The starting design was a 74-residue, three-helix minibinder directed at tRNA (cytidine(34)-2'-O)-methyltransferase. All structures and changes in binding described here were computed, and none was measured.

Target: MLNIALYQPDIPQNTAAIIRTCACLGLKLEIIKPAGFVLNEKKLDRIYMDYLKDCEIFYHESFDTFVKSKKQKRIILFTTKTTNNYTKFIFKKNDTLLFGSESKGVSEEVHGTIKNKLNIPIKNNTRSLNLATSVAIASSEALRQFG

Starting design: SAREEAEAEAEELRREVVELARSRGRERAIPPEYQSPYDMDVVVIGLPPLLGSPEGRRLLDRIIEIDQKFNALR

Structure prediction before any mutation:
């Protein structure tokens, strides 16, 4: 129904928390390689590994492969580099919500390629919002709209 | 400590989210085995039916503020 995509994630604890969100909310998770880590059972808490049983995870070798897989379906980039408030956007089923890496976000090429860009407004722009929290907020708004 | 204060704020906020959801008949059921009360993303997961209200919007603002405190402490 709704898809979450992570562009080259590099903090495994955030990805584990996002898997929990996806498992709890019935979302599909897509990871655009390369990741800055390898997901394995030895490096994650057992509780997070149980969420893996309830979360479908798909991997893409590159951003280009990911984009081709979407065909006519929308990709929506969440980024601080826009003023388009996410609450004013009308989400559709089968939308893919794209989030950049913790350390670098997305490349300039990726940013220029994706036309739908949304911001989660924060009052203190000198402090970052955790990636897992950002995913939870964005997906929860889309689900709120779906009813 | 700053961490303990942020954790207390997060716990209070969780209670407010649950109470607001109950008052609206819209509590989202998260199975007990999936609950992790200390992460802000878990608090947000409880909000979706409420985000269309002013009360839910104010709670989200507090969640964001607390998350920024935790992120700064890491």
């Amino acid at each position: 129904m709704l898809n979450i995509a992570l562009y080259q994630p590099d903090i495994p604890q955030n990805t584990a928390a996002i898997i929990r969100t996806c498992a709890c909310l019935g979302l599909k998770l897509e990871i655009i390689k390369p990741a800055g880590f390898v997901l394995n059972e030895k490096k994650l808490d057992r509780i997070y590994m149980d969420y893996l049983k309830d979360c479908e995870i798909f991997y893409h070798e590159s951003f280009d492969t990911f984009v081709k897989s979407k065909k006519q379906k929308r990709i929506i980039l969440f980024t601080t580099k826009t003023t388009n408030n996410y609450t004013k956007f009308i989400f559709k089923k089968n939308d893919t919500l794209l989030f950049g890496s913790e350390s670098k976000g997305v490349s300039e090429e990726v940013h220029g390629t994706i036309k739908n860009k949304l911001n989660i407004p924060i009052k203190n722009n000198t402090r970052s919002l955790n990636l897992a929290t950002s995913v939870a907020i964005a997906s929860s708004e889309a689900l709120r709209q779906f009813g | 400590s700053a961490r303990e204060e942020a954790e207390a704020e997060a716990e209070e906020l969780r209670r407010e989210v649950v109470e607001l959801a109950r008052s609206r008949g819209r509590e989202r059921a998260i199975p007990p085995e999936y609950q992790s009360p200390y992460d802000m993303d878990v608090v947000v997961i409880g909000l979706p039916p409420l985000l269309g209200s002013p009360e839910g919007r104010r709670l989200l603002d507090r969640i964001i503020e607390i998350d920024q405190k935790f992120n700064a402490l890491r």

The binder's second helix laid Val42, Val44, Ile45, Pro48 and Leu51 across target helices bearing Arg20, Thr21, Leu25, Ala136, Ile137 and Ser140. Binder Asp39 and Asp41 formed salt bridges with target Arg20. From the third helix, Leu60 and Ile64 covered target Ile137, while Asp67, Gln68 and Asn71 hydrogen-bonded to the target loop spanning Asn124 to Asn130. Each mutant was compared with its parent, the best design up to that point.

## Mutant 1

The substitution p.Ala72Gly was expected to leave affinity essentially unchanged. Alanine and glycine alike only grazed target Arg127, suggesting that the methyl group contributed little. Elsewhere, binder Tyr34 lost contact with target Tyr51. The starting design remained the parent.

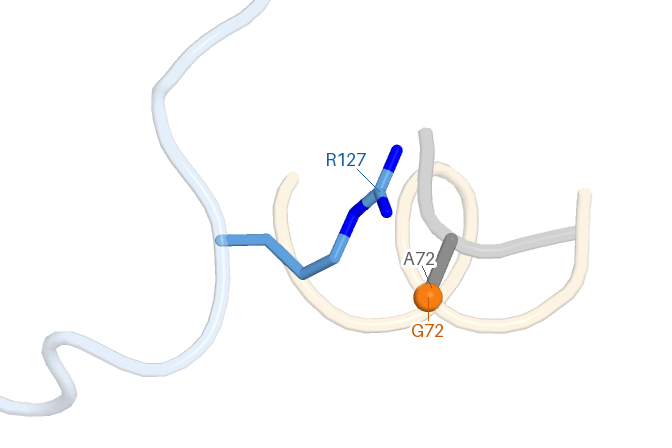
Position 72 in p.Ala72Gly is shown beside target Arg127, with the old side chain gray, the new one orange and target residues blue. Throughout, dashed lines are the polar contacts of just the one model drawn; the discussion ignores those that don't recur across predictions.

## Mutant 2

Together, p.Tyr34Leu, p.Ile64Trp and p.Gln68Val were expected to reduce affinity greatly. No reliable complex emerged. Binder Tyr34 had rested against target Tyr51, and Ile64 against target Ile122, Leu129 and Ile137, where tryptophan may have been too bulky. Valine could not reproduce Gln68's hydrogen bonds to the backbone of target Asn124 and Arg127. These effects could not be separated.

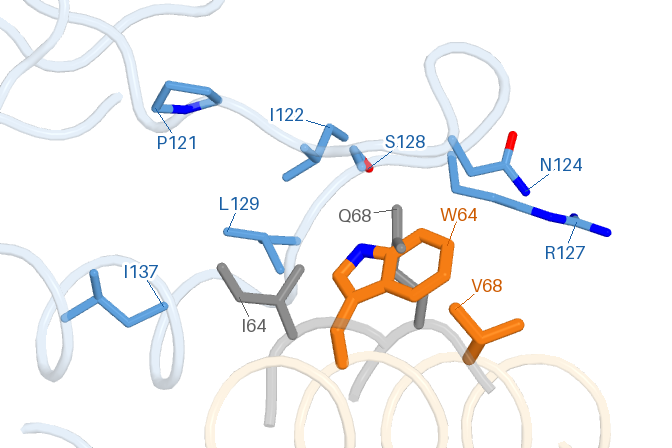
Substitutions p.Ile64Trp and p.Gln68Val are shown with target Ile122, Asn124, Arg127, Leu129 and Ile137.

## Mutant 3

Combining p.Asp39Glu, p.Ile45Phe and p.Gly52Ala was expected to reduce affinity sharply. The binder's placement became uncertain. Glutamate kept the charge that had paired with target Arg20, but lengthened its reach. Phenylalanine might have crowded Ile45's site against target Thr21 and Leu25, and alanine added bulk near target Arg144. Any of these could have contributed.

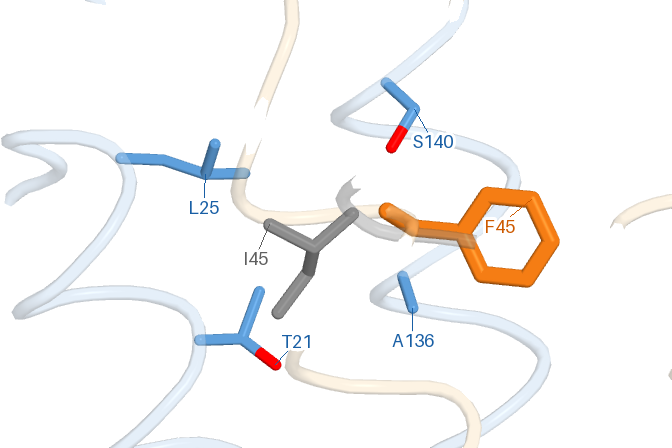
Substitution p.Ile45Phe is shown among target Thr21, Leu25, Ala136 and Ser140.

## Mutant 4

With p.Asp67Glu and p.Gln68Asn, affinity was expected to fall steeply. Binder Asp67 had hydrogen-bonded to target Thr133 and the Asn130 backbone, next to Gln68's backbone bonds. Both replacements preserved the functional group but changed its reach, and no dependable pose was found. Hydrogen bonds demand precise distances, so even conservative changes may have disrupted them.

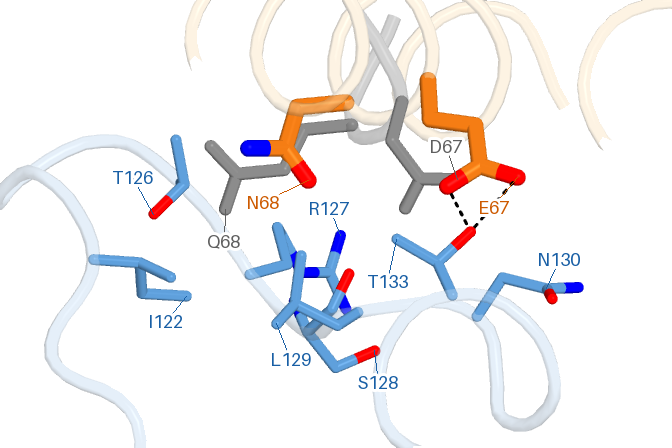
Substitutions p.Asp67Glu and p.Gln68Asn are shown beside target Arg127 through Asn130 and Thr133.

## Mutant 5

On its own, p.Ile45Glu was expected to reduce affinity severely. Isoleucine had supplied a nonpolar surface against target Thr21 and Leu25, and the mutant could not be placed reliably. The likely cost was stripping water from a carboxylate in a site suited to hydrocarbon.

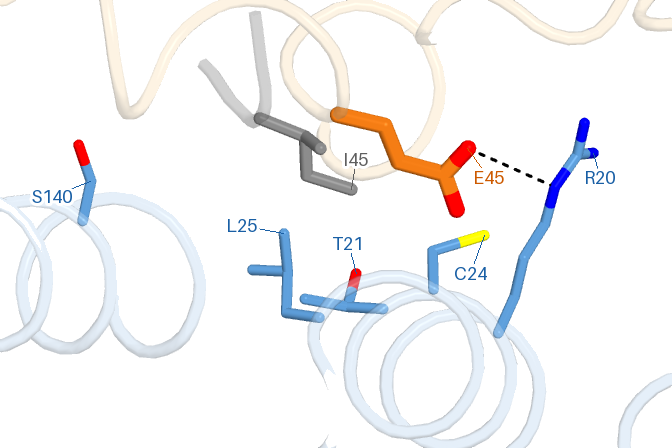
Substitution p.Ile45Glu is shown with target Arg20, Thr21, Cys24, Leu25 and Ser140.

## Mutant 6

The pair p.Asp41Glu and p.Gln68Glu was expected to reduce affinity greatly. The complex was poorly defined. Binder Asp41 had paired with target Arg20 while fitting against Ala132, perhaps leaving no room for a longer acid. At binder position 68, glutamate lacked the amide that can donate hydrogen bonds to backbone carbonyls. Neither change was isolated.

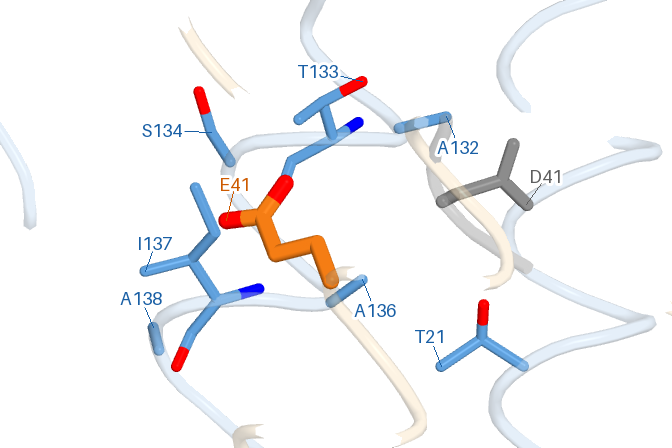
Substitution p.Asp41Glu, overlaid on the parent's pose, is shown near target Thr21, Ala132, Thr133 and Ala136.

## Mutant 7

The substitutions p.Asp39Met, p.Arg57Gln and p.Ala72Asp were expected to reduce affinity. Methionine could not maintain Asp39's salt bridge to target Arg20, whereas binder Arg57 and Ala72 had made only marginal contacts. The lost charge was a plausible cause, but without a trustworthy pose this remained conjecture.

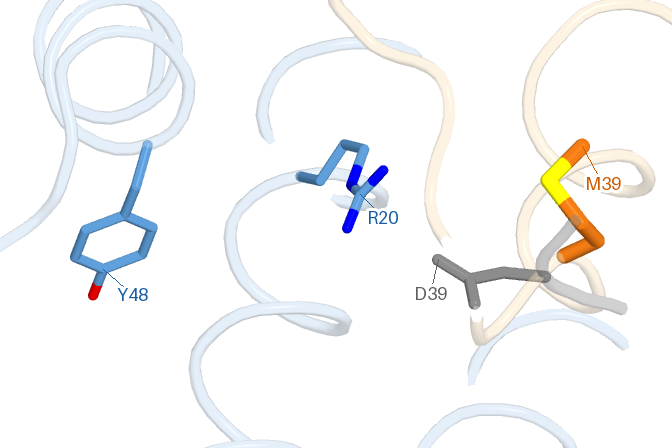
Substitution p.Asp39Met is shown with target Arg20 and Tyr48.

## Mutant 8

A large loss of affinity was expected from p.Ser36Thr with p.Asn71Tyr. Binder Ser36 had no consistent target partner, while Asn71 had hydrogen-bonded to the side chain and backbone of target Ser128. An aromatic ring may have fitted poorly against that loop, although the unresolved binding mode left threonine's part open.

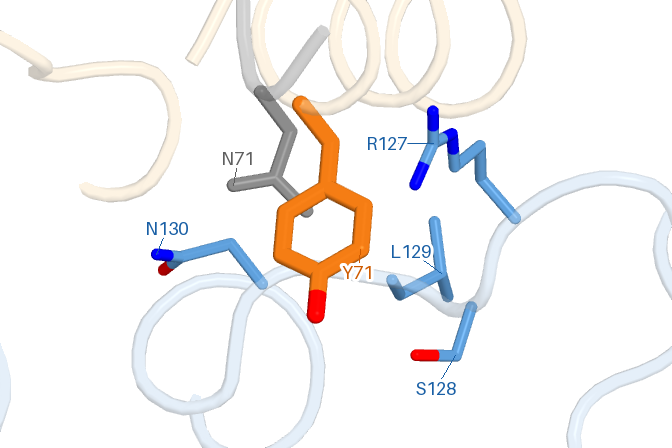
Substitution p.Asn71Tyr is shown beside target Arg127 through Asn130.

## Mutant 9

Together, p.Ala6Val and p.Asn71Gln were expected to enhance affinity. Binder position 6 stayed clear of the target. Gln71 gave up the hydrogen bonds to target Ser128 and lay against Asn130, so those bonds appeared dispensable. Binder Pro31 gained contact with target Tyr51, while Ile45 lost target Leu25. These exchanges did not clearly explain the gain. This mutant became the parent.

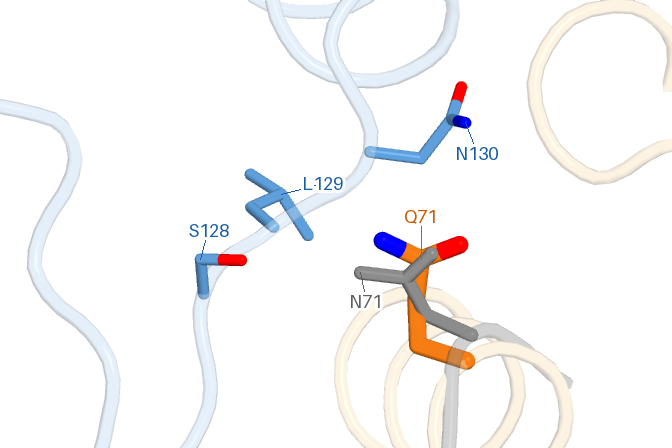
Substitution p.Asn71Gln is shown with target Ser128, Leu129 and Asn130.

## Mutant 10

Affinity was expected to drop substantially with p.Ile64Val, p.Gln68Met and p.Ala72Asn. The smaller Val64 only brushed target Ile122, Leu129 and Ile137. Met68 lay along the target loop but lost the hydrogen bonds to its backbone, and Asn72 touched target Arg127 more lightly than alanine had. New hydrogen bonds from binder Glu33 to target Tyr51 and from the binder's Arg74 backbone to target Arg127 apparently could not compensate.

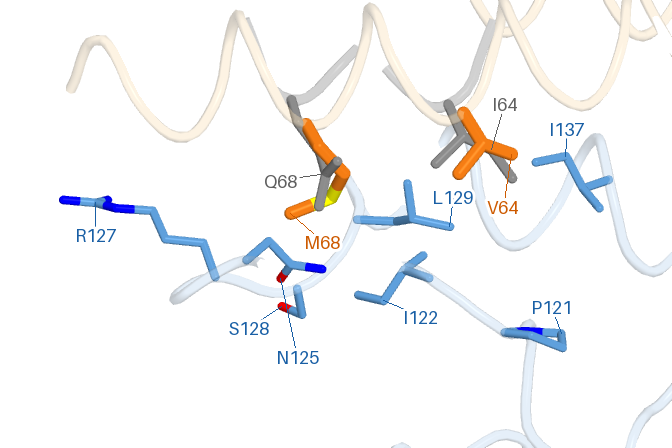
Substitutions p.Gln68Met and p.Ile64Val are shown with target Ile122, Arg127, Leu129 and Ile137.

## Mutant 11

Introducing p.Leu60Glu and p.Lys69Ser was expected to reduce affinity greatly. No convincing pose remained. Binder Leu60 had covered target Ile137, while Lys69 had no regular partner. Placing charge against a hydrophobic residue was the likelier problem, though it was not tested alone.

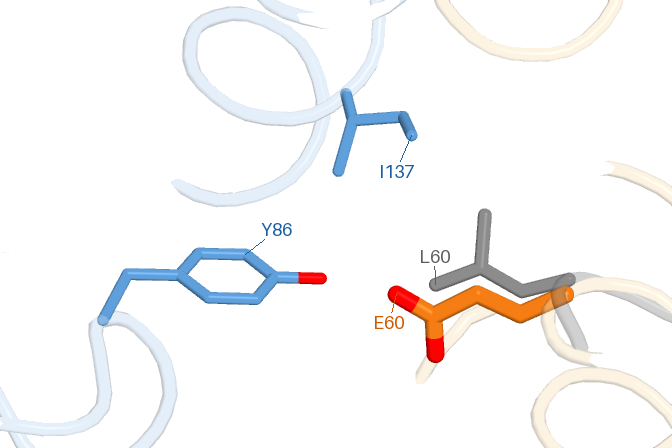
Substitution p.Leu60Glu, overlaid on the parent's pose, is shown with target Tyr86 and Ile137.

## Mutant 12

For p.Arg28Phe, p.Tyr34Asp and p.Asp67His, the expectation was a steep reduction in affinity. Binder Arg28 had merely skimmed target Cys24 and Leu25. Aspartate removed the ring that met target Tyr51, and histidine probably could not match Asp67's hydrogen bonds to target Asn130 and Thr133. The uncertain complex allowed no division of responsibility.

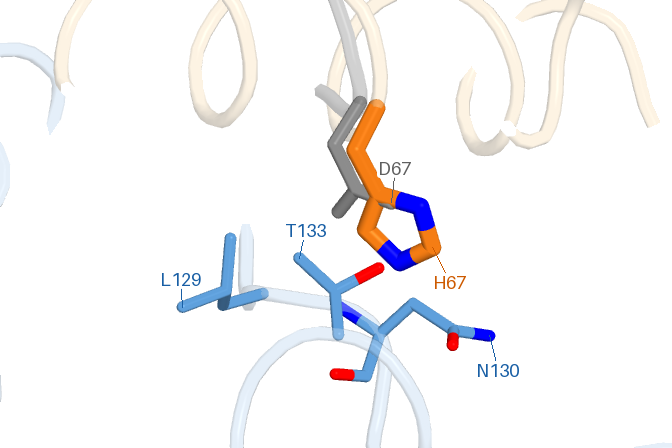
Substitution p.Asp67His, overlaid on the parent's pose, is shown with target Leu129, Asn130 and Thr133.

## Mutant 13

The single substitution p.Asp41Ala was expected to reduce affinity drastically. It removed a carboxylate paired with target Arg20, and the binder no longer had a dependable placement. Together with the earlier glutamate mutant, this suggested that the site beside target Ala132 needed both negative charge and a short reach.

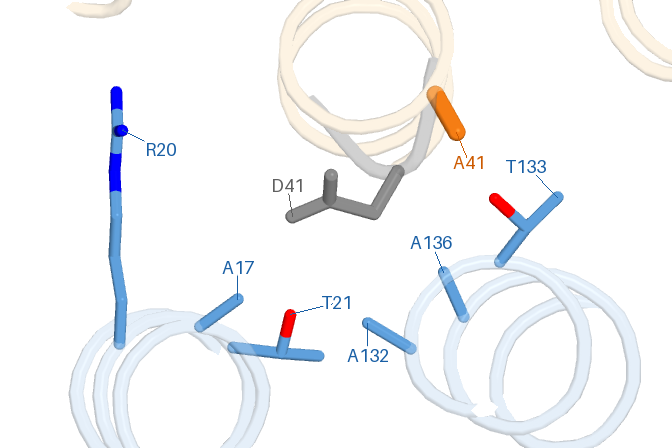
Substitution p.Asp41Ala is shown with target Arg20, Ala132 and neighboring residues.

## Mutant 14

Alone, p.Pro48Ala was expected to enhance affinity greatly. Alanine touched target Ser140 more lightly than proline had, while binder Ile45 gained contact with target Cys24. Proline lacks the backbone amide hydrogen used in helical bonding, so its removal may have let the second helix seat better. The mutant was carried forward as the parent.

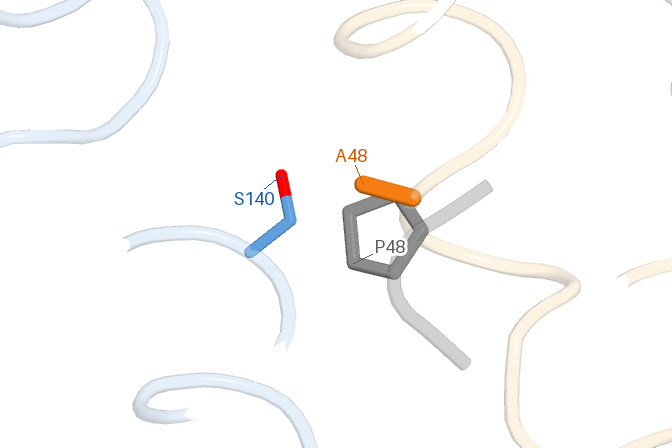
Substitution p.Pro48Ala is shown opposite target Ser140.

## Mutant 15

The combination of p.Glu33Asp, p.Met40Leu and p.Val43Leu was expected to enhance affinity. Binder Glu33 had lacked a steady partner, but Asp33 formed a salt bridge with target Arg20, hydrogen-bonded to Tyr51 and nestled against Ile47. Binder Leu40 still only grazed target Thr133, and Leu43 made no lasting contact. Third-helix contacts also shifted, with Gln68 gaining target Leu129 as Ile64 lost it. The shorter acid offered the clearest explanation, although it was not isolated. All three substitutions passed into the new parent.

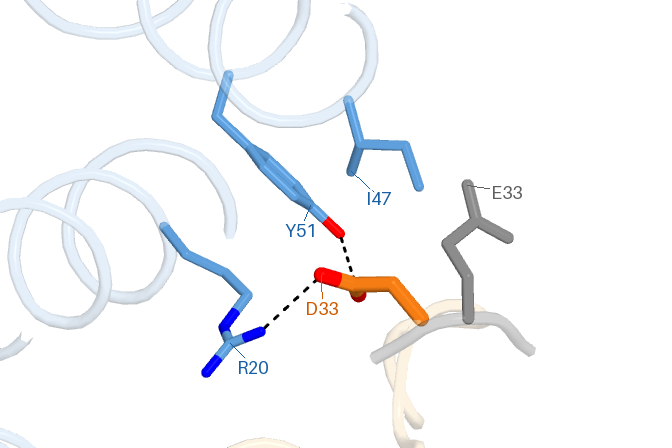
Substitution p.Glu33Asp is shown with target Arg20, Ile47 and Tyr51.

## Mutant 16

Together, p.Arg57Met, p.Asp67Leu and p.Gln68Tyr were expected to reduce affinity markedly. In this parent, Arg57 formed a salt bridge with target Glu141, despite the nearby positive charge of target Arg144. Methionine removed that pairing, while leucine and tyrosine replaced the polar groups that gripped the target loop. These combined losses may explain why no credible pose was obtained.

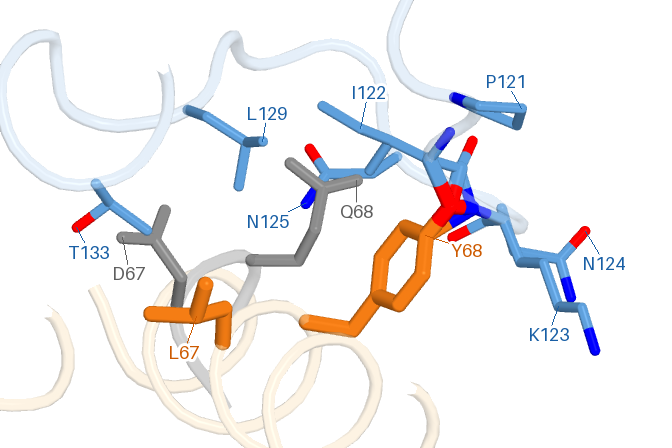
Substitutions p.Gln68Tyr and p.Asp67Leu are shown with target Pro121 through Asn125, Leu129 and Thr133.

## Mutant 17

No appreciable change in affinity was expected from p.Glu65Asp. Both acids formed a salt bridge with target Lys123, whose flexible side chain presumably accommodated either length. The parent was retained.

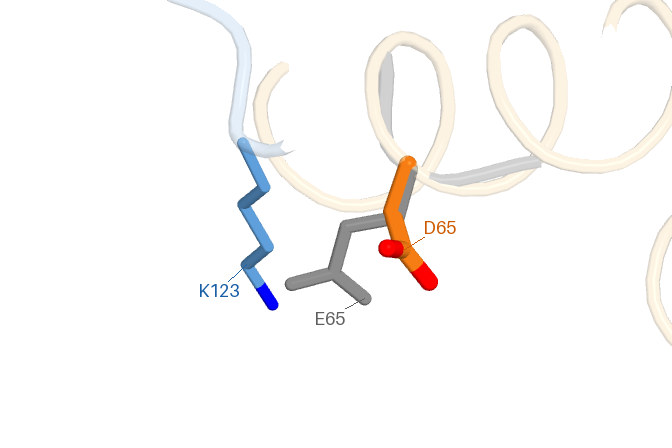
Substitution p.Glu65Asp is shown with target Lys123.

## The final design and the target's preferences

Mutant 15 was the best design overall, with a confidently modelled interface and much stronger predicted binding than the start. It carried p.Ala6Val, p.Glu33Asp, p.Met40Leu, p.Val43Leu, p.Pro48Ala and p.Asn71Gln.

Final design: SAREEVEAEAEELRREVVELARSRGRERAIPPDYQSPYDLDVLVIGLAPLLGSPEGRRLLDRIIEIDQKFQALR

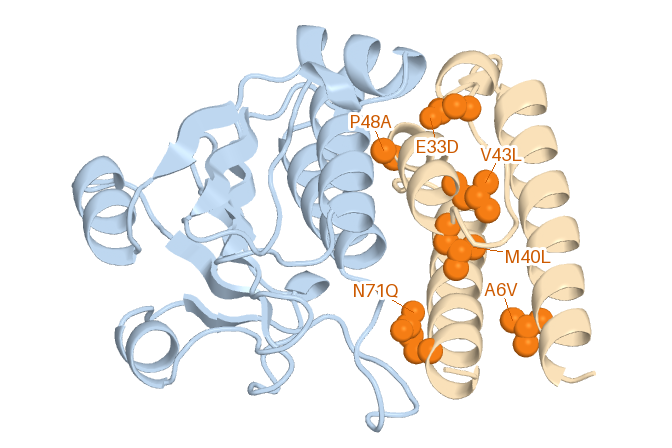
The whole final complex is shown with the target pale blue, the binder pale orange and side chains that differ from the start as orange spheres.

The predictions favored short acids around target Arg20: binder Asp41 and, less certainly, Asp33. They favored a nonpolar face, with binder Ile45 against target Thr21 and Cys24, and Val44, Leu60 and Ile64 over target Ile137. Opposite target Ser140, alanine was strongly preferred to proline at binder position 48.

Along the target loop, the predictions favored keeping binder Asp67 and Gln68 for their backbone hydrogen bonds. Every mutant altering either fared much worse, although each carried other changes too. The periphery was more forgiving, accepting either acid at binder position 65, glutamine at 71 and glycine at 72. The changes to avoid were charge on the nonpolar face, loss of the Asp41 carboxylate and, more tentatively, altered size at positions 45 and 64 or altered reach at 41, 67 and 68.